Client: The target is cytosine deaminase, with this sequence: MDDSKGLALAFEEAKISYDEGGVPIGAALIAADGKVLGRGRNMRVQSSNPILHGETSCLQNAGRLPSSAYKGSTMYTTLSPCDMCTGACILYGIARVVIGENKTFLGGEAYLRQRGVEVVVLDSAECRGLMERFIAEKPEVWNEDIGVEERVYSREGVEAPSV

The starting design is an 89-residue minibinder: GLGGSSNQELIKALKKIMYAFFKVAWESQREIDRVIRELWREAKKSENPETAKKMIKFLEKLKYKIGDSTDEVEKEGLKIIEELREEDQ

Structure prediction before any mutation:
């Protein structure tokens, strides 16, 4: 599957989460042959579930799969994966992780790479713009989702509003 | 050696270097995160938290610079690996 096409599936999930009032992070798991194994979105707000990030929600929705189904697969995600989601991708032997953006959050990309997972960052303005909008509107919800009380940005252009 | 016997040996050597770099990058980013958490706790206790906040900003910037380096290393390394594989076909 073309990486821009796979990321578009993840972004549609992010938009759905945003429209639901949730954290706008989406993911799609694509098999080696291009089949969509699952899609998902962050469900922190919608289901009161801190474990269902975009990637873990995607894995849940893909359902029970044999280990061979993950071989050569790609996880598309709109945002750099946190430690939890990084571990899930490693655990199941997902071959590639394609990330929409890593400017609003930088997660476990180095660890994915160190464990032999290919990582591609597409620098999607759409993914970044949606996250920047959400962070501006609901910074406390975003801080909860990444386990912090306050964030100080070191990259230009993204900052949670003062309360 | 490494360049004379086959491109597969060159690919193996390059991957070994890349993975060693990714390991150091990950370890550095984990330590940065740990120190940032400590600095936030100290900043909340302090009547004058501005120095701690400046250090947090510096450390977040460093974390992102390390991240950019790992992305660039993988992009360039995969390009070279693909070229070496194509030469062998």
């Amino acid at each position: 599957m073309d990486d821009s096409k796979g990321l578009a599936l993840a972004f549609e999930e992010a938009k759905i989460s945003y429209d639901e009032g949730g954290v706008p992070i989406g993911a799609a798991l694509i098999a080696a042959d291009g089949k969509v194994l699952g899609r998902g979105r962050n469900m922190r707000v919608q289901s009161s579930n801190p474990i269902l990030h975009g990637e873990t929600s995607c894995l849940q929705n893909a359902g029970r799969l044999p280990s061979s189904a993950y071989k050569g697969s790609t996880m598309y995600t709109t945002l750099s994966p946190c430690d939890m989601c990084t571990g899930a991708c490693i655990l199941y032997g997902i071959a590639r992780v394609v990330i929409g953006e890593n400017k609003t959050f930088l997660g476990g990309e180095a660890y994915l790479r160190q464990r032999g997972v290919e990582v591609v960052v597409l620098d999607s303005a759409e993914c970044r713009g949606l996250m920047e909008r959400f962070i501006a509107e609901k910074p406390e919800v975003w801080n909860e989702d990444i386990g912090v009380e306050e964030r100080v940005y070191s990259r230009e252009g993204v900052e949670a509003p003062s309360v | 050696g490494l360049g004379g016997s086959s491109n597969q040996e060159l690919i193996k050597a390059l991957k070994k270097i890349m993975y060693a770099f990714f390991k150091v990058a990950w370890e550095s980013q984990r330590e940065i995160d740990r120190v940032i958490r400590e600095l936030w706790r100290e900043a909340k206790k302090s009547e004058n938290p501005e120095t701690a906040k400046k250090m947090i900003k510096f450390l977040e910037k460093l974390k992102y610079k390390i991240g950019d380096s790992t992305d660039e290393v993988e992009k360039e390394g995969l390009k070279i690996i693909e070229e070496l594989r194509e030469e062998d076909q």

How does it sit?

Consultant: Every structure and outcome here is a computed prediction, untested by experiment. Two binder helices meet the target. On the first, F22, K23 and W26 lie against the target helix spanning A110 to Q114, while W40 and K44 reach the target loop from E149 to V152. On the second, K63 and Y64 meet the loop around target L106, and D71 and E74 form salt bridges with target R113.

Client: Each trial edits the best binder so far, the parent. What does Y64R+K75F do?

Consultant: It is expected to hurt badly. Binder Y64 hydrogen-bonds to target R151 and the backbone of K103 and L106, while binder K75 has no lasting partner. The variant cannot be placed reliably. Trading the ring for a positive charge near target R151 and R155 is a plausible cause, though not an isolated one.

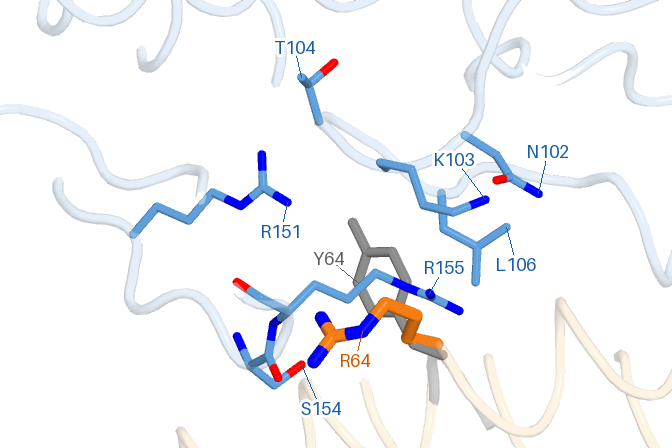
Y64R is overlaid on the parent's pose near target K103, L106, R151 and R155, with the old side chain gray, the new one orange and target residues blue. Each close-up shows one of several predicted models, with close polar atoms joined by dashes; the text goes by what most predictions agree on, which may be fewer bonds.

Client: What about R30S+D68Q?

Consultant: The predicted effect is strongly negative. Binder R30 pairs with target D83, and binder D68 with target R155. Neutral replacements cannot form those salt bridges, which may be why no dependable pose emerges.

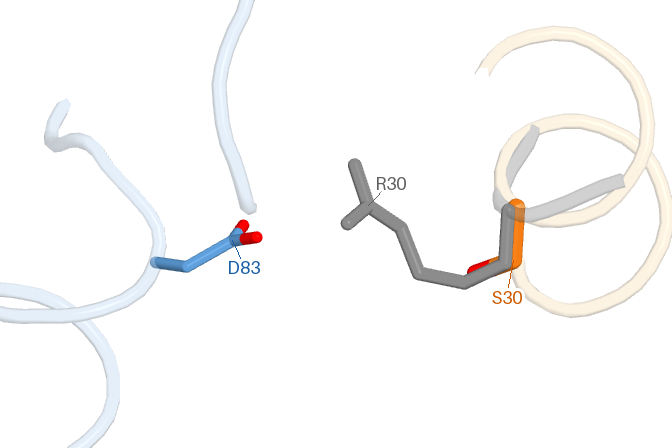
R30S is overlaid on the parent's pose beside target D83.

Client: And K44I+E74W?

Consultant: This should hurt considerably. Binder K44 pairs with target E149, while binder E74 engages target R113 and the V119 backbone. Hydrophobic side chains probably suit these polar partners poorly, and the variant's placement is uncertain.

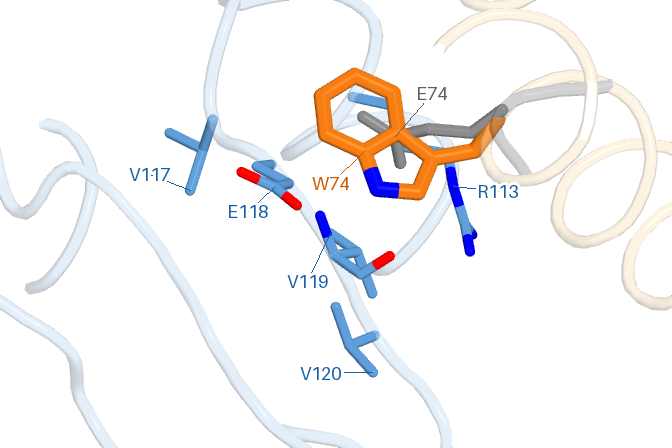
E74W is laid onto the parent's pose near target R113, E118 and V119.

Client: How does F22M+E60D fare?

Consultant: A large negative effect is predicted. Binder F22 rests against target R113 and Q114, whereas binder E60 only grazes target R151, V152 and S154. Flexible methionine may replace a flat ring poorly, but there is no trustworthy pose to inspect.

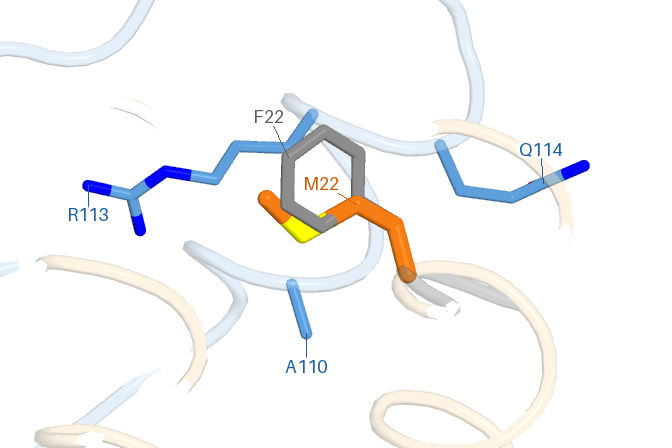
F22M is laid onto the parent's pose by target A110, R113 and Q114.

Client: And F22Q+E60Q?

Consultant: That pair is also expected to hurt greatly. It removes the ring lying against target R113 and Q114 and neutralizes binder position 60. The binding arrangement is unresolved, and either edit could be responsible.

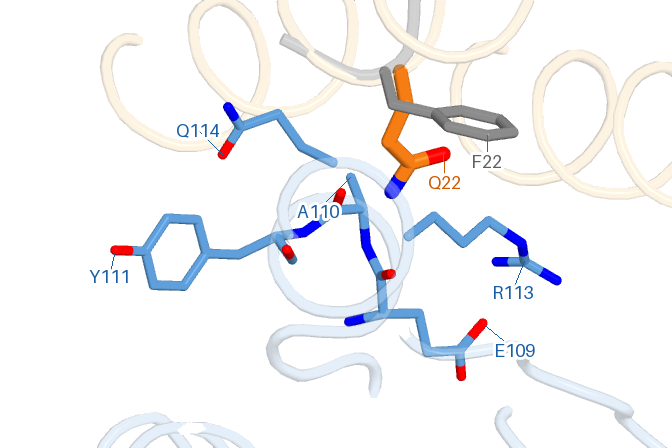
F22Q is superimposed on the parent's pose near target A110, R113 and Q114.

Client: What happens with W40R+K57A?

Consultant: The predicted effect is sharply negative. Binder W40 covers target E150, R151 and V152, and binder K57 also touches that valine. No reliable pose remains, perhaps because packing is lost and arginine brings a like charge toward target R151.

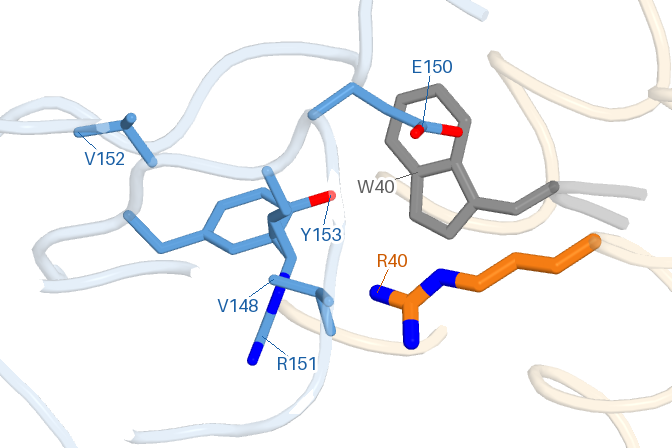
W40R is shown with target E150, R151 and V152.

Client: How about F22I+I56T?

Consultant: It is expected to hurt severely, with no settled pose. Branched isoleucine replaces the ring against target R113 and Q114, and smaller, polar threonine replaces binder I56 against target V152. Packing may suffer on both binder helices.

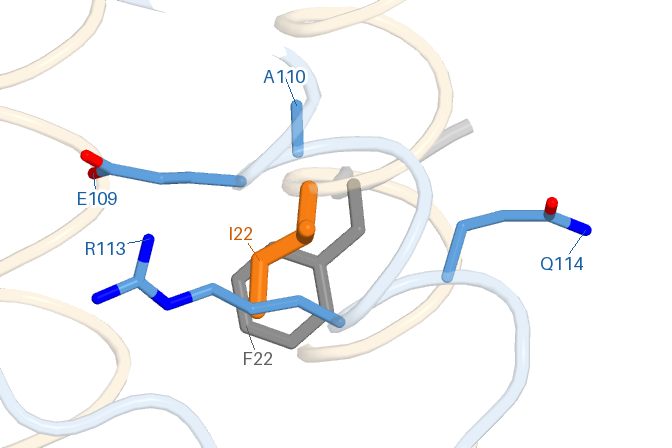
F22I is overlaid on the parent's pose beside target R113 and Q114.

Client: And K23Q+Y64E?

Consultant: Again the prediction is strongly negative, so the starting design stays the parent. Binder K23 leans on target Q114, and binder Y64 on target K103, L106 and R155. Glutamate might pair with that arginine but lacks the ring's broad surface. The variant's own contacts are too uncertain to read.

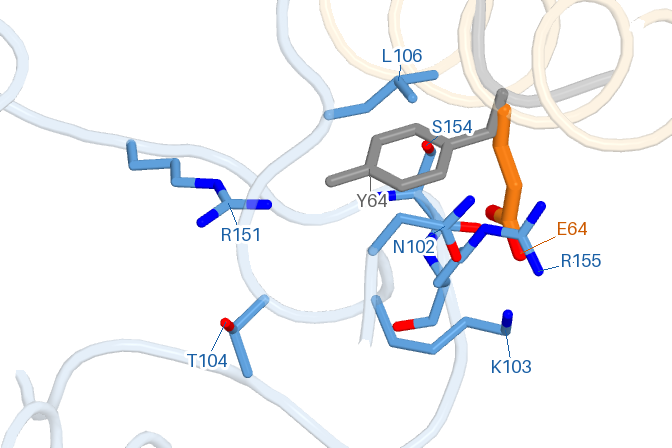
Y64E is superimposed on the parent's pose among target K103, L106 and R155.

Client: What does E38S+E74Q do?

Consultant: It is expected to help, and becomes the parent. On the second helix, binder Q74 trades the salt bridge to target R113 for a hydrogen bond, keeps the bond to the V119 backbone and adds packing against E118. A neutral amide may sit more comfortably beside that acidic residue. Binder position 38 has no lasting contact either way, though it could still contribute. Elsewhere, binder K44 stops packing against target E149.

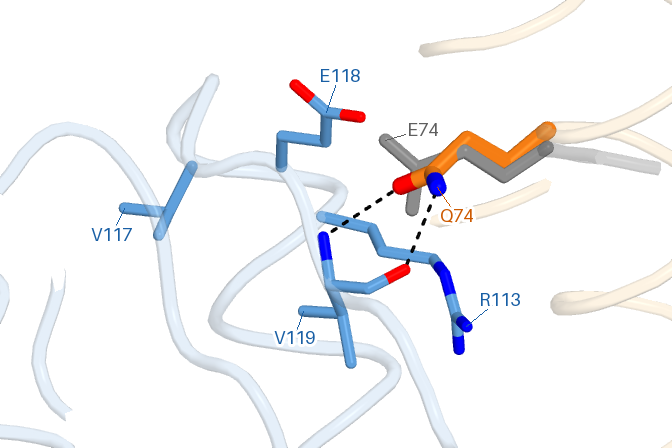
E74Q is shown with target R113, E118 and V119.

Client: What about F22Y+Y64H?

Consultant: The predicted effect is positive, and both edits carry forward. Binder Y22 keeps the contact with target R113 and Q114. Binder H64 still lies against target L106 and R155, gives up K103 and S154, and bonds to the N102 backbone instead. Binder W26 also gains target G108. Unlike the earlier replacements at 22 and 64, both edits preserve an aromatic ring, suggesting that flat side chains suit these sites.

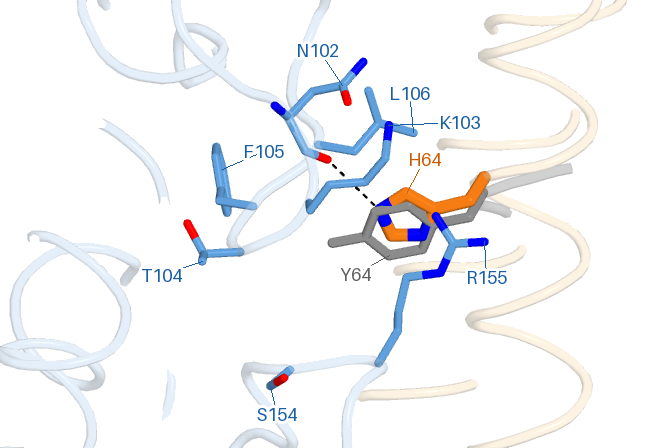
Y64H appears among target N102, K103, L106 and R155.

Client: And R30Q+E60A+G67D?

Consultant: Together they are expected to help, giving a new parent. Binder R30 has no regular partner by now, nor does Q30. Binder A60 gives up a salt bridge that E60 has formed with target R151, and only skims G157. Where binder G67 scarcely reaches the target, D67 rests against target L106 and E109. That added packing may outweigh the like charge of E109 and the loss of binder H64's bond to target N102, but the contacts give no clear explanation.

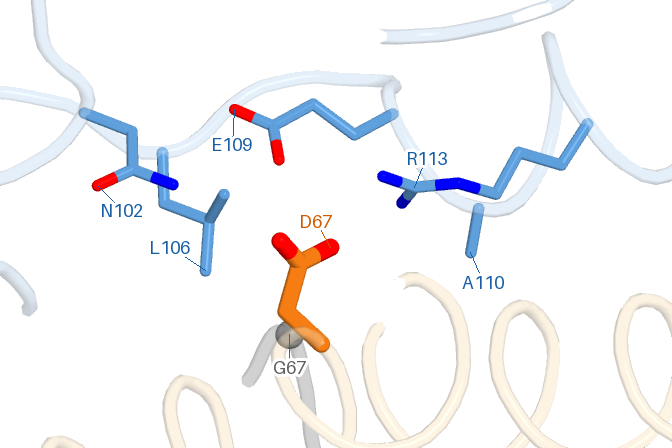
G67D is shown near target L106, E109 and R113.

Client: How does K44H+H64Q fare?

Consultant: Its predicted effect is negative, so the parent stands. Binder H44 hydrogen-bonds to target E150, which K44 only brushes, but binder Q64 loses the ring's packing against target L106. The pose shifts: binder Y19 gains target Q114, while binder K23 and W26 lose target Q114 and G108, respectively. Those losses may outweigh the gains.

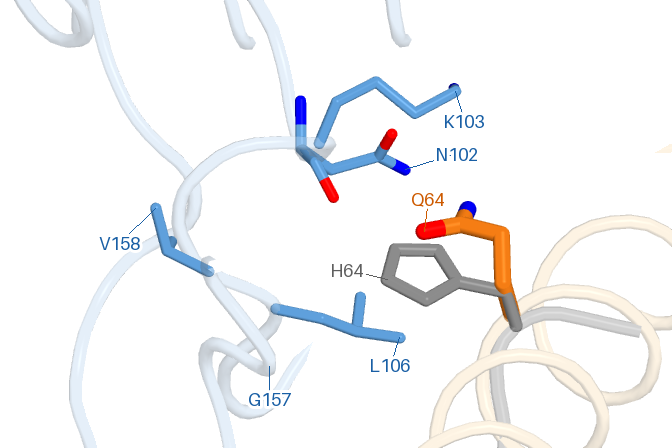
H64Q appears beside target N102, K103 and L106.

Client: What of D67E+L78A?

Consultant: This is expected to hurt a great deal. Binder D67 already lies close to target E109, and a longer acid might worsen the repulsion. Alanine also shortens the side chain resting on target E118. Without a credible pose, both explanations are tentative.

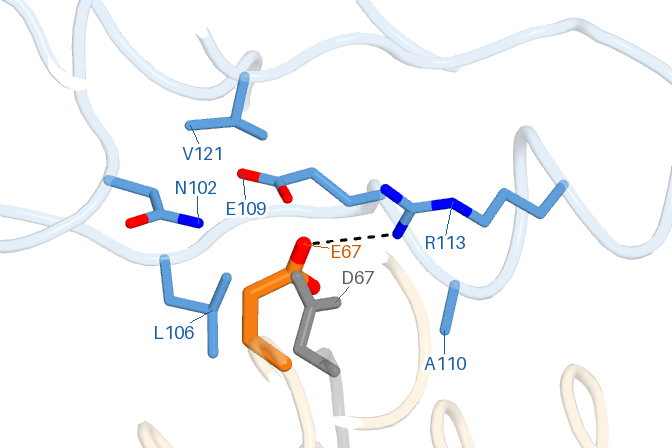
D67E is shown with target L106, E109 and R113.

Client: And Y19N+Q74E?

Consultant: The effect is predicted to be heavily negative. Binder Y19 lies against target G116, and asparagine offers less surface. Binder Q74 bonds to target R113 and V119, and reverting it restores a negative charge near target E118. Placement becomes unreliable, although the starting design accommodates E74, so that charge may not be the whole story.

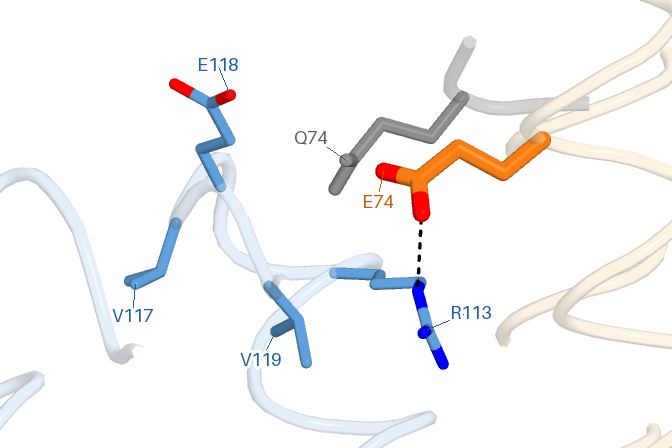
Q74E appears beside target R113, E118 and V119.

Client: What does D33E+W40E do?

Consultant: It should help, and the pair is kept. Binder D33 only grazes target Y153, whereas the longer E33 forms a salt bridge with target R151. Binder E40 retains W40's contact with target V152, bonds to its backbone and also pairs with R151. Nearby, binder R37 gains hydrogen bonds to the backbone of target I146 and G147, and packing against V148. Acids on this face of the first helix appear to complement the target's arginine.

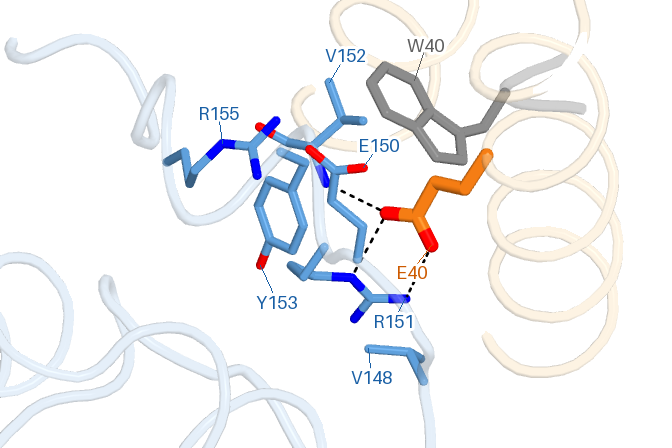
W40E is shown with target V148, R151 and V152.

Client: How about K57R+K63L?

Consultant: The predicted effect is strongly negative. Neither K57 nor R57 on the binder holds a steady contact here. Binder K63 lies along target L106, which L63 hardly reaches. Binder H64 loses that leucine too, and binder D67 leaves target E109 while bonding to N102. A looser fit around target L106 may explain the drop.

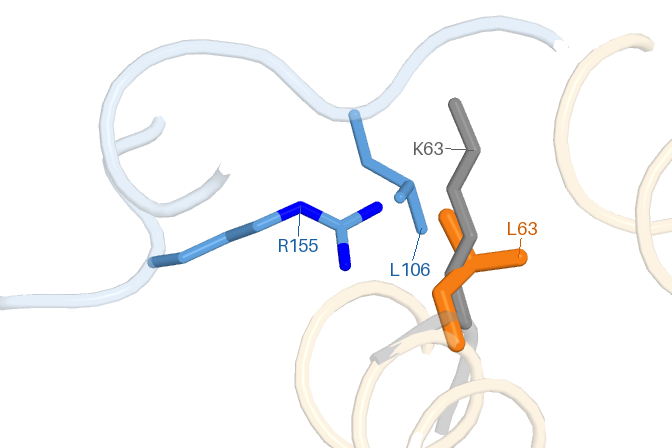
K63L appears with target L106 and R155.

Client: And G3A+Y19R?

Consultant: A positive effect is predicted, making this the parent. Binder Y19 by now only skims target R113, Q114 and G116, whereas R19 settles against Q114, perhaps helped by its long, flexible chain. Binder position 3, in a loop, has no lasting contact before or after, but its contribution cannot be separated.

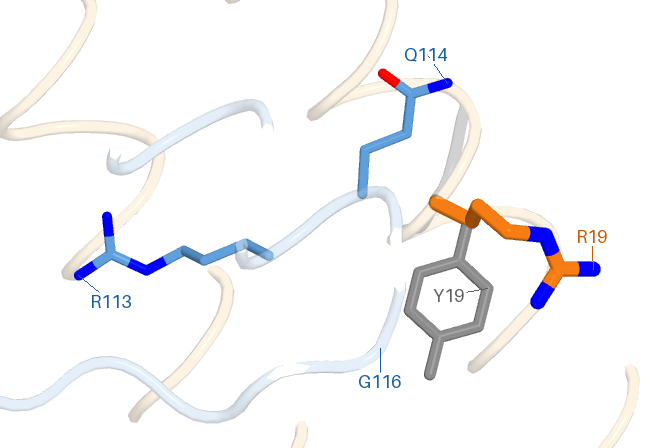
Y19R is shown near target R113, Q114 and G116.

Client: What happens with K44W+H64N?

Consultant: It is expected to hurt, and is not kept. In this parent, binder K44 forms a salt bridge with target E149, while W44 finds no regular partner. Binder H64 bonds to the target N102 backbone and touches L106 and V158, while N64 merely brushes L106. Either loss could matter.

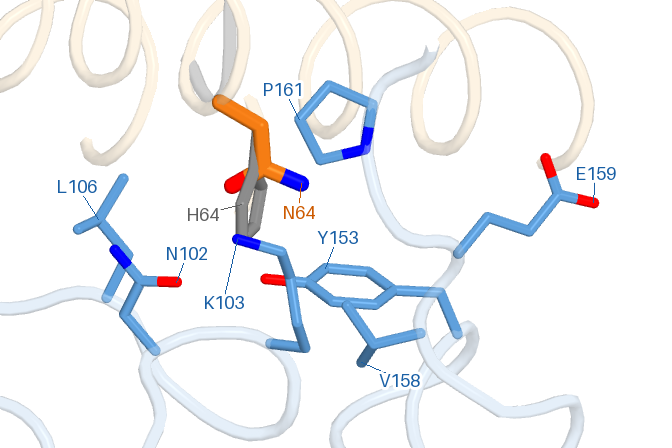
H64N appears among target N102, L106 and V158.

Client: Which design is best overall?

Consultant: The parent produced by G3A+Y19R. It is predicted to be far better than the start, with a confidently modelled interface, and carries G3A+Y19R+F22Y+R30Q+D33E+E38S+W40E+E60A+Y64H+G67D+E74Q.

Its sequence is: GLAGSSNQELIKALKKIMRAFYKVAWESQQEIERVIRSLEREAKKSENPETAKKMIKFLAKLKHKIDDSTDEVQKEGLKIIEELREEDQ

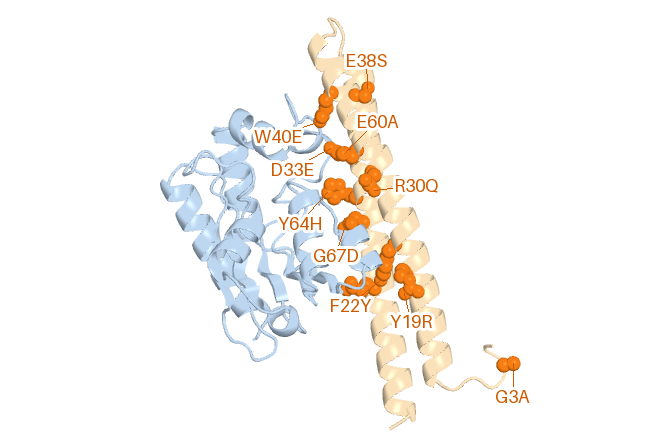
The whole final complex shows the target in pale blue and the binder in pale orange, with side chains that differ from the start as orange spheres.

Client: So what does this target want from a binder?

Consultant: The edits come in groups, so preferences at single positions are inferences. Along the target helix around R113 and Q114, the predictions favor an aromatic ring at binder 22, accompanied by R19, K23 and W26. Binder T70, D71 and a neutral Q74 give target R113 polar partners, while binder L78 covers target E118.

Around target L106, they favor binder K63, a hydrogen-bonding ring such as H64, and a short acid at 67. For the target stretch from I146 to Y153, they favor glutamates at binder 33 and 40 facing target R151, binder R37 bonding to the backbone, binder K44 facing target E149, and nonpolar packing from binder I56 and A60.

The predictions disfavor combinations that remove the binder's rings at 22 or 64, put arginine at 40, replace lysine at 44 or 63, lengthen D67, shrink I56 or L78, or put tryptophan or a restored negative charge at 74.